# Mutating a nanobody against a DUF6915 domain-containing protein

The target was a DUF6915 domain-containing protein: MAHPYHHAERSVRLFGGEVDDYLAIHDWFDESKAHLADFRHRALRHHTEGIFLCEALFGKTLTNSDGKTIPVRFVGEQHVKDDLGWIPTVKDWLQHLQPQPWMGRTPFKPHQEQTADRASVAN

The starting nanobody, numbered sequentially along its chain, was: QVQLVESGGGLVQAGGSLRLSCAASGFTGRIPRSGWYRQAPGKQRELVAAIDRDGITTYADFVEGRFTISRGNAKNTVYLQMNSLSVEDTAVYYCATAVQLSEDNARFYWGQGTQVTVSS

This is the structural model for those sequences.
Amino acid sequence: MAHPYHHAERSVRLFGGEVDDYLAIHDWFDESKAHLADFRHRALRHHTEGIFLCEALFGKTLTNSDGKTIPVRFVGEQHVKDDLGWIPTVKDWLQHLQPQPWMGRTPFKPHQEQTADRASVAN
Amino acid sequence: QVQLVESGGGLVQAGGSLRLSCAASGFTGRIPRSGWYRQAPGKQRELVAAIDRDGITTYADFVEGRFTISRGNAKNTVYLQMNSLSVEDTAVYYCATAVQLSEDNARFYWGQGTQVTVSS
């Protein structure tokens, strides 16, 4: 399993600069480990939409310590390819997820709360 | 020139608390994300906690609810409140901040680090 620091070292080999230019992006991709310890945590960010979300958060480009402009998408693609060998779509992940009753709206039930479980899926 | 200055480190007994601060100066534009990292001797630098501009926080597993990252009202300061410290928390702690120099471009800045030493 590649750690974010190892990904950042590879970013330096590919794009120049220093580990400090890339480490935060690579950590961001792996933060979903806080939700689930096994490889399934990657379903949250290791896909094309995760790479676009990375750009939305950090910007379309970064300037590294060499003064070079690097597309953030390239760093995201590198991270996902390093971990998976390819870049899946979100559909590639979701098509194996079985539908569950709570994914749709349940009928109203007096005195019941429908709260925290739905929040854990939104991201 | 953007500078990040960490403070608040030091020597503390196990079970004690410390509050780390990271003050950014020379700041231009927005800060979409800030974080605290640590590096223990012989280990690689690892994320401790991060906070984005919307206030959404993330913590490493080893934090186990003991640390809290927050942002000051001035928005240029990030804090890490560390409680229930143990010897395994001994490390140099670094502040890292993404700064948007323009709407679509970012640069990442790092502080020089502050030592945290937890004695048994």
């Amino acid at each position: 399993m590649a750690h974010p620091y190892h990904h950042a070292e590879r970013s330096v080999r590919l794009f120049g600069g220093e580990v400090d230019d890339y480490l935060a992006i690579h950590d961001w991709f792996d933060e979903s480990k806080a939700h689930l310890a096994d490889f399934r945590h990657r379903a949250l960010r290791h896909h094309t939409e995760g790479i676009f979300l990375c750009e939305a958060l950090f910007g379309k480009t970064l300037t590294n310590s060499d003064g070079k402009t690097i597309p953030v998408r390239f760093v995201g693609e590198q991270h996902v390819k390093d971990d998976l060998g390819w870049i899946p779509t979100v559909k590639d992940w979701l098509q194996h997820l079985q539908p569950q009753p709570w994914m749709g709206r349940t009928p109203f039930k007096p005195h019941q709360e429908q709260t925290a479980d739905r929040a854990s899926v939104a991201n | 020139q953007v500078q990040l200055v960490e403070s608040g480190g030091g020597l503390v007994q196990a079970g004690g608390s410390l509050r780390l601060s990271c003050a950014a100066s020379g700041f231009t534009g927005r800060i979409p994300r800030s974080g605290w990292y640590r590096q223990a001797p012989g280990k690689q630098r690892e994320l401790v906690a991060a906070i984005d501009r919307d206030g959404i926080t993330t913590y490493a597993d080893f934090v186990e609810g003991r640390f809290t990252i927050s942002r000051g009202n001035a928005k240029n300061t990030v804090y890490l409140q560390m409680n229930s410290l143990s010897v395994e928390d001994t490390a140099v702690y670094y502040c890292a901040t993404a700064v948007q120099l323009s709407e679509d471009n970012a640069r990442f800045y790092w502080g020089q680090g502050t030592q945290v030493t937890v004695s048994s």

Every structure and every effect described here came from computer prediction, and nothing was measured in a laboratory.

## 1. R107L

With R107L, in the binder's CDR3 loop, the modelled interface deteriorated sharply. The arginine had only grazed target T63, N64 and S65, yet the leucine variant could not be placed reliably on the target. Such light contacts did not explain so large a loss. The starting design was kept.

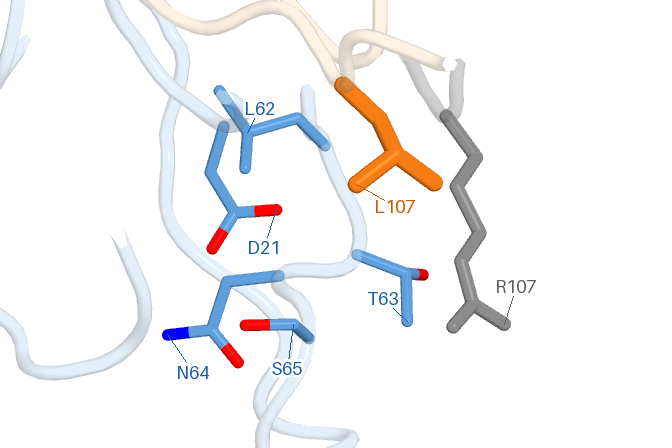
R107L laid onto the earlier pose, with the old side chain in gray, the new one in orange, and target D21, L62, T63, N64 and S65 in blue. Only one of the repeated predictions is pictured each time, with dashes for its possible hydrogen bonds; the description keeps to bonds found in a majority of the models.

## 2. R107T and F108W

The predicted effect of pairing R107T with F108W in CDR3 was strongly negative. Binder F108 had rested on a hydrophobic patch formed by target A24, I25, F58 and L62, and the variant had no dependable binding pose. Tryptophan may have been too bulky there, but R107 was also lost, so the causes could not be separated. Neither mutation was retained.

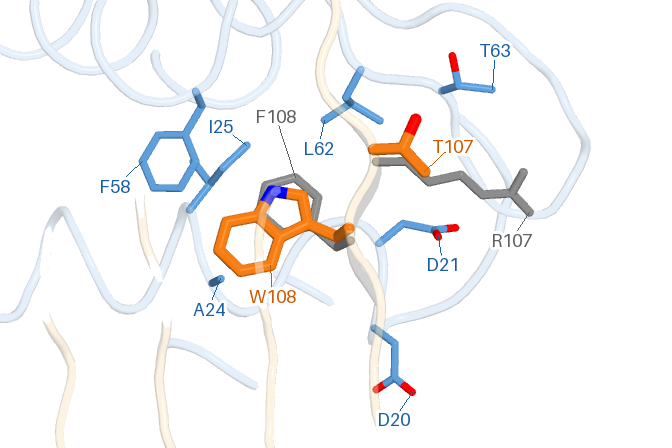
R107T and F108W near target A24, I25, F58, L62 and T63.

## 3. Q100H and A106P

A variant carrying Q100H and A106P, both in CDR3, was expected to be a much weaker binder and was dropped. Binder Q100 had brushed target L57, F58 and G59, while A106 had formed backbone-to-backbone hydrogen bonds with the target strand at T61 and T63. The new pose was uncertain. Proline lacks a backbone amide hydrogen and could have broken that pairing, although it was not tested alone.

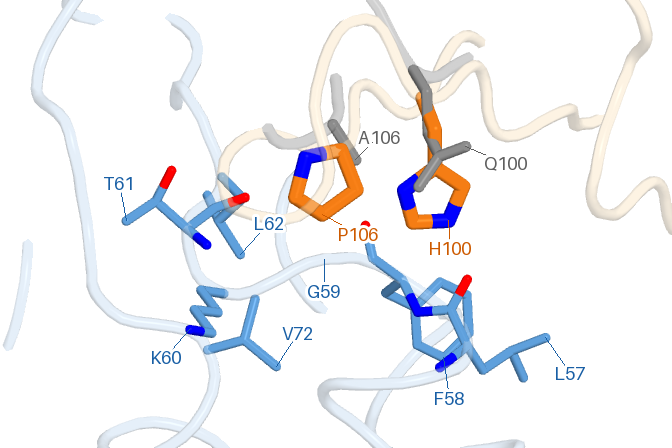
Q100H and A106P laid onto the earlier pose, beside target L57 through L62.

## 4. T58S

The modelled interface improved with T58S in CDR2. Threonine had packed against target E31 and hydrogen-bonded to it, and serine did the same. The mutation removed a methyl group while preserving the hydroxyl, a good partner for a carboxylate, but the unchanged contacts left the gain unexplained. This variant became the best design so far.

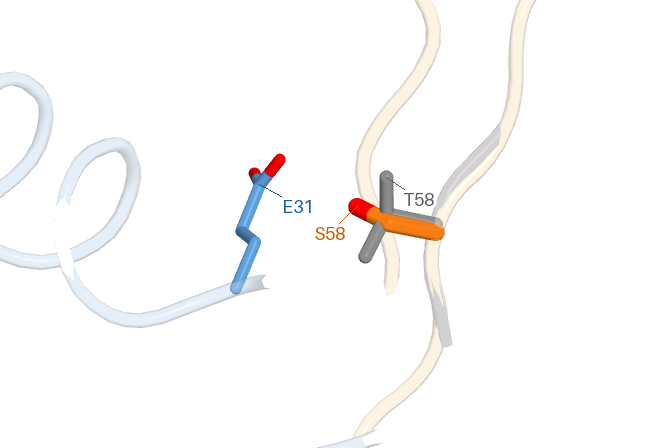
T58S next to target E31.

## 5. D104Q

Adding D104Q in CDR3 had a negative predicted effect. Like aspartate, glutamine lay against target K60 and made backbone hydrogen bonds with K60 and T61. Losing a negative charge near a lysine might have mattered, but the contacts showed no difference. The binder kept D104.

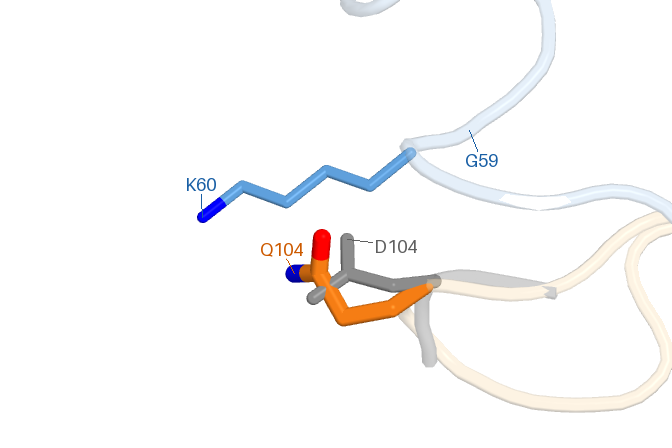
D104Q beside target G59 and K60.

## 6. N105L and R107Y

When N105L and R107Y were introduced together in CDR3, the modelled interface deteriorated greatly. Binder N105 had hydrogen-bonded to target T61 and T63, which a leucine side chain cannot do, and R107 had lightly touched target T63 and N64. No reliable complex emerged, and either mutation could have been responsible. Both were discarded.

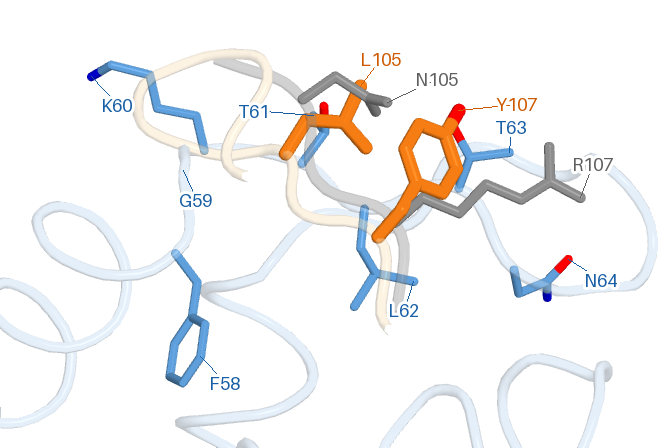
N105L and R107Y laid onto the earlier pose, along target F58 through N64.

## 7. S58D and Y59L

The CDR2 pair S58D and Y59L had a strongly negative predicted effect and was not kept. Aspartate still lay against target E31, but replaced the serine's hydrogen bond with a close approach of like charges. Binder position 59 skimmed target A34 before and after. Elsewhere, a hydrogen bond from binder Q100 to the backbone of target F58 disappeared. Charge repulsion was a plausible cause, though no variant isolated it.

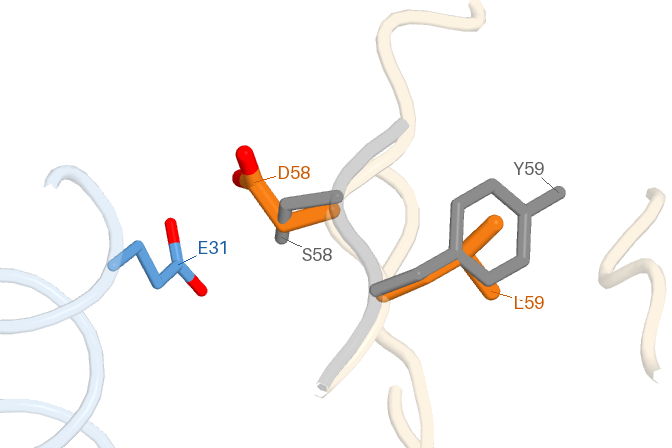
S58D and Y59L with target E31.

## 8. R33N

On its own, R33N in CDR1 was expected to give a far weaker binder. The arginine had formed a salt bridge with target E31 and leaned on target F58; with asparagine, the nanobody's placement became uncertain. A short, neutral side chain probably could supply neither the reach nor the charge this site favored. R33 stayed.

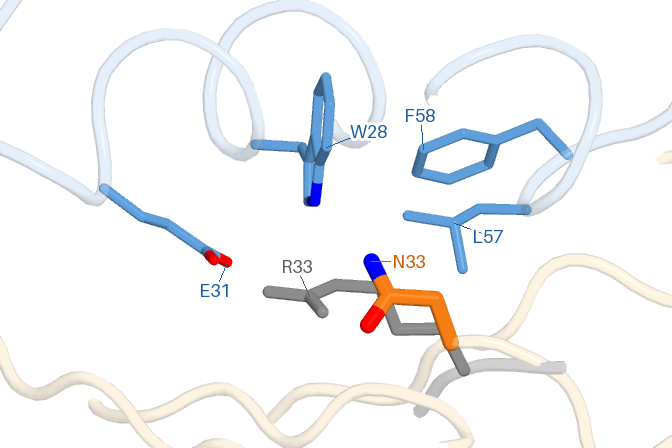
R33N among target W28, E31, L57 and F58.

## 9. F108V

F108V in CDR3 left the predicted quality of the interface about the same. Phenylalanine had packed against target A24, I25, F58 and L62, whereas valine made only glancing contact with target D20, D21 and L62. The ring therefore seemed less important than its contacts suggested. With no clear gain, the best design so far retained F108.

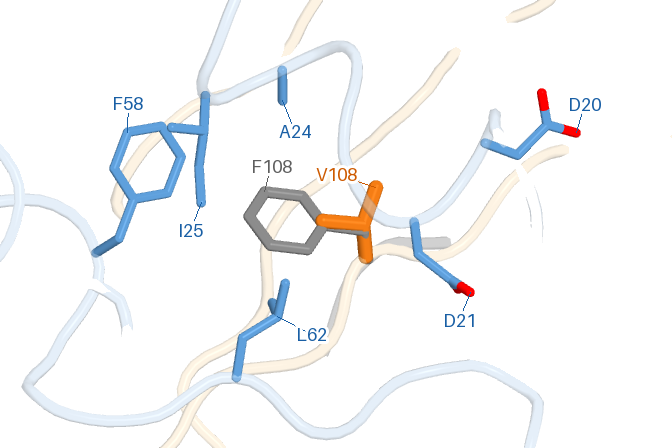
F108V with target D20, D21, A24, I25, F58 and L62.

## 10. P32I and N105Q

Combining P32I in CDR1 with N105Q in CDR3 made the modelled interface deteriorate severely. Isoleucine kept the proline's contact with target L57 and also reached target F58. Glutamine held the hydrogen bond to target T63 but lost the one to T61, and binder Q100 lost its bond to the target backbone. The longer amide may have fitted the strand poorly, or removing proline may have loosened CDR1. Neither mutation went forward.

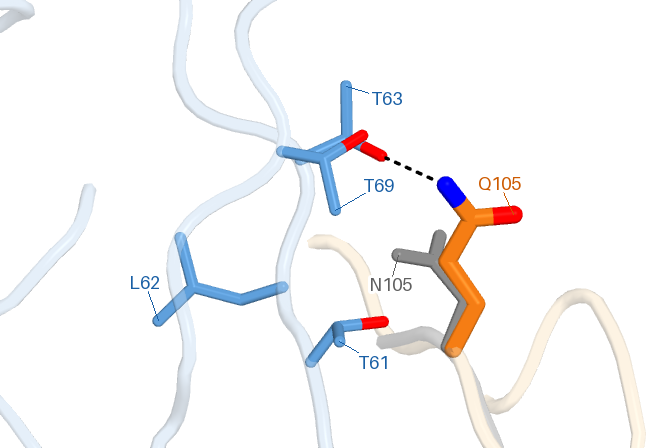
N105Q near target T61, L62, T63 and T69.

## 11. Y59N and V99I

For Y59N in CDR2 together with V99I in CDR3, the predicted effect was positive. Binder position 59 still only grazed target A34, and position 99 had no consistent target contact with either side chain. Direct contacts did not explain the gain, which might have come from the way the loops were supported, and neither mutation could be credited alone. Both joined T58S in the best design so far.

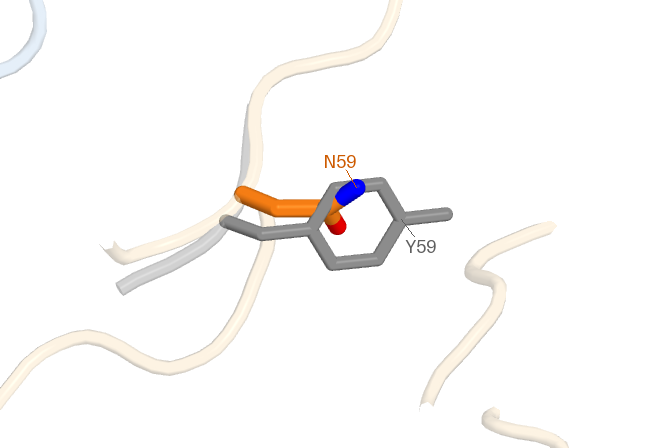
Y59N, with no target residue close enough to be drawn.

## 12. S58H and D104N

The predicted effect of S58H in CDR2 plus D104N in CDR3 was roughly neutral. Histidine stayed against target E31 without the serine's hydrogen bond. Asparagine preserved the aspartate's contacts and added a hydrogen bond to the backbone of target K60. A loss and a gain may have cancelled, or both may have been minor; in this combination, a charge at binder position 104 was dispensable. The pair was not adopted.

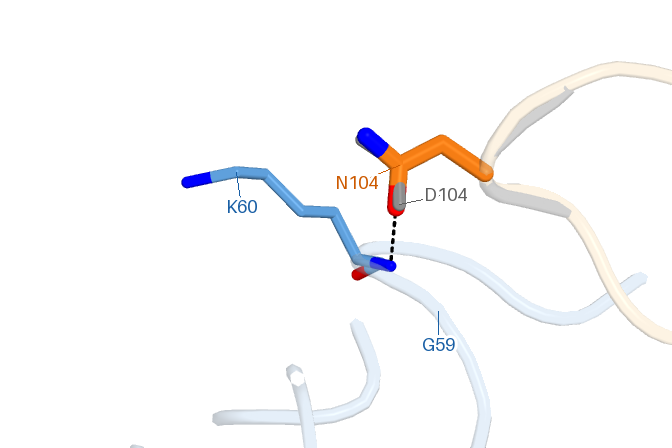
D104N alongside target G59 and K60.

## 13. D104F and R107T

With D104F and R107T in CDR3, the nanobody was expected to be a much weaker binder, and the variant was set aside. Phenylalanine maintained the contacts with target K60 and T61, and binder N105 gained a hydrogen bond to the T61 backbone. However, R107 had by now settled against target T63, which threonine scarcely reached. The result agreed with earlier losses on replacing R107, although the bulky ring at position 104 could also have contributed.

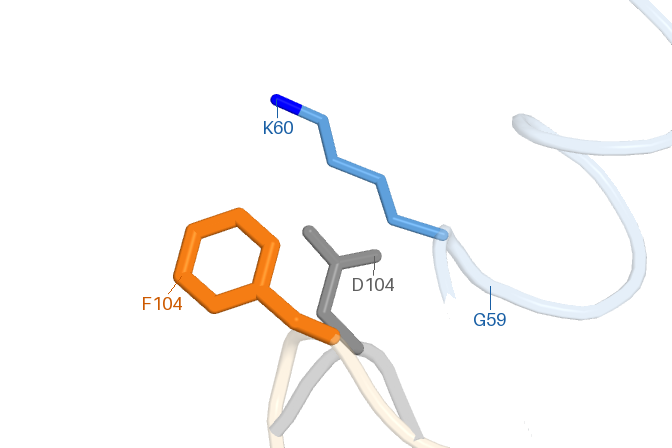
D104F next to target G59 and K60.

## 14. R33I and D104S

R33I in CDR1 and D104S in CDR3 together had a large negative predicted effect. Binder R33 had packed against target W28 and F58 and paired with E31, while D104 had engaged target K60 and T61. The variant gave no trustworthy pose and was dropped. Isoleucine cannot form a salt bridge, which suggested the same problem as with R33N, but the share due to D104S was unknown.

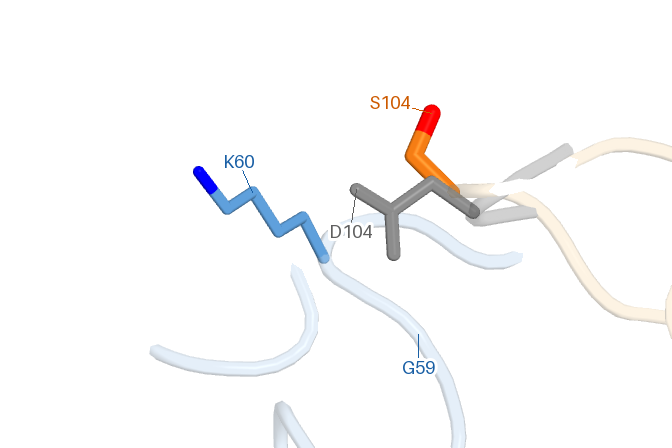
D104S near target G59 and K60.

## 15. D104Q

D104Q was tried again, now alongside the retained N59 and I99, and the modelled interface again deteriorated. Contacts with target K60 and T61 persisted, but binder Q100 lost its hydrogen bond to the backbone of target F58. This hinted at a shift within CDR3, perhaps because glutamine is longer than aspartate or asparagine. D104 remained.

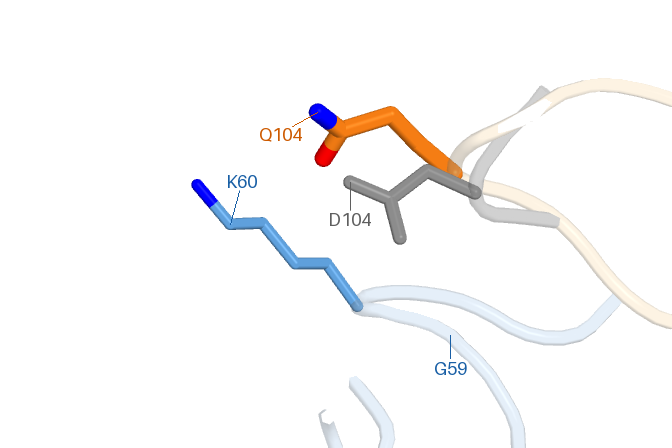
D104Q with target G59 and K60.

## 16. R33K and A106G

The variant with R33K in CDR1 and A106G in CDR3 was expected to be a far weaker binder. Lysine reproduced the salt bridge to target E31 and the packing against W28 and F58, and glycine kept the backbone bonds with target T61 and T63. The losses lay elsewhere: binder Q100 no longer bonded to target F58, and binder F108 no longer packed against target L62. Glycine may have made CDR3 too flexible, though a cost from lysine could not be excluded. Neither was kept.

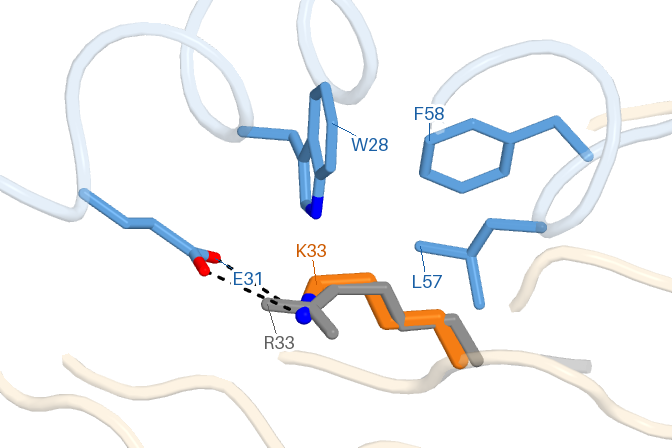
R33K among target W28, E31, L57 and F58.

## 17. A106V

A106V in CDR3 improved the modelled interface. Alanine had engaged target T61 and T63 through its backbone, and valine kept those hydrogen bonds while adding packing against target F58 and L62. Binder F108 gave up its packing on L62, and framework R45 came to rest against target Y5. Valine is hydrophobic and favors extended backbones, so it probably suited both the patch and the strand pairing. It was carried into the best design so far.

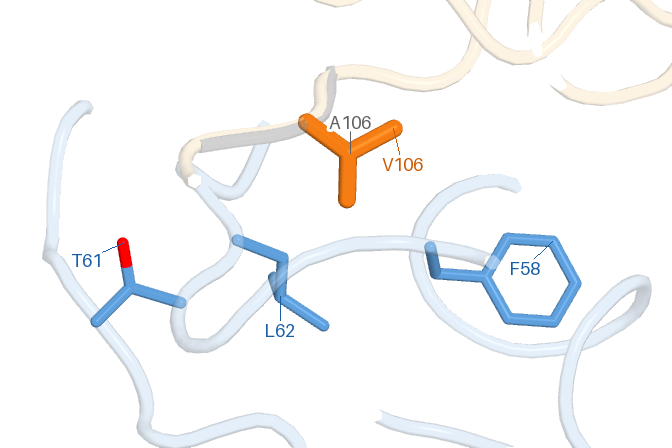
A106V beside target F58, T61 and L62.

## 18. F108Y

The predicted effect of F108Y in CDR3 was strongly negative. Phenylalanine had sat against target A24, I25 and F58, whereas the tyrosine variant could not be positioned with confidence. Since the smaller valine had been tolerated earlier, the likely problem was fitting an extra polar hydroxyl into a tight hydrophobic site. F108 was retained.

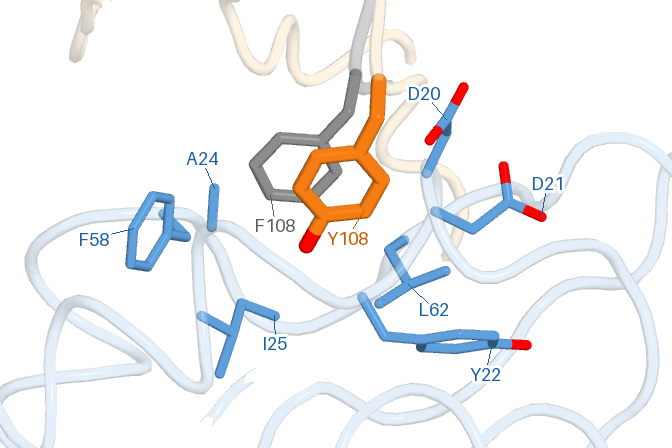
F108Y laid onto the earlier pose, near target D20, D21, A24, I25, F58 and L62.

## The resulting design

The best design overall carried T58S, Y59N, V99I and A106V: QVQLVESGGGLVQAGGSLRLSCAASGFTGRIPRSGWYRQAPGKQRELVAAIDRDGITSNADFVEGRFTISRGNAKNTVYLQMNSLSVEDTAVYYCATAIQLSEDNVRFYWGQGTQVTVSS

Its interface was predicted with confidence, and it was expected to be a much stronger binder than the starting nanobody.

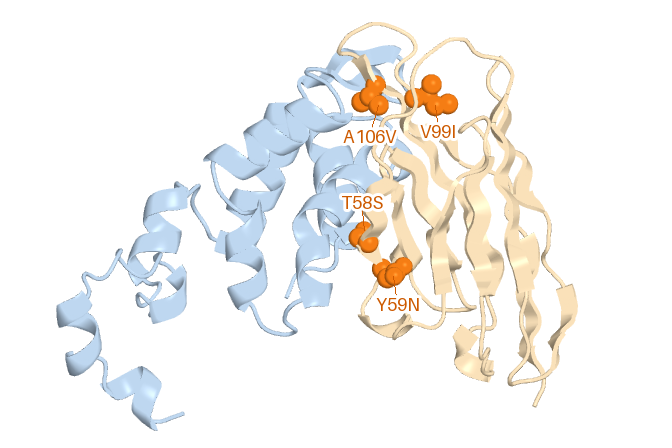
The whole final complex, with the target in pale blue, the binder in pale orange, and side chains that differ from the start as orange spheres.

## What the predictions favored

The predictions favored a CDR3 paired with the target backbone from K60 to T63, through binder positions 104 and 106. Valine suited position 106, where it also reached target F58 and L62. Aspartate was preferred to glutamine at 104, with asparagine tolerated in a double mutation, and binder N105 supplied hydrogen bonds to target T61 and T63. Every variant lacking R107 fared much worse, despite that residue's modest contacts. Binder position 108 accepted hydrophobic phenylalanine or valine.

Around target E31, the preferred binder residues were a long, positive arginine at 33 and a small, hydroxyl-bearing serine at 58. Binder N59 and I99 helped as a pair, for reasons the contacts did not reveal. Framework Y37, Q44, R45, L47 and W110 covered target Y5, D20, L23 and D27, but were never varied.

The clearest mutations to avoid were R33N, R107L, F108Y and, less severely, D104Q, each unfavorable alone in the predictions. Double mutations also cast suspicion on an acidic residue at binder position 58, replacement of N105, proline or glycine at 106, and tryptophan at 108.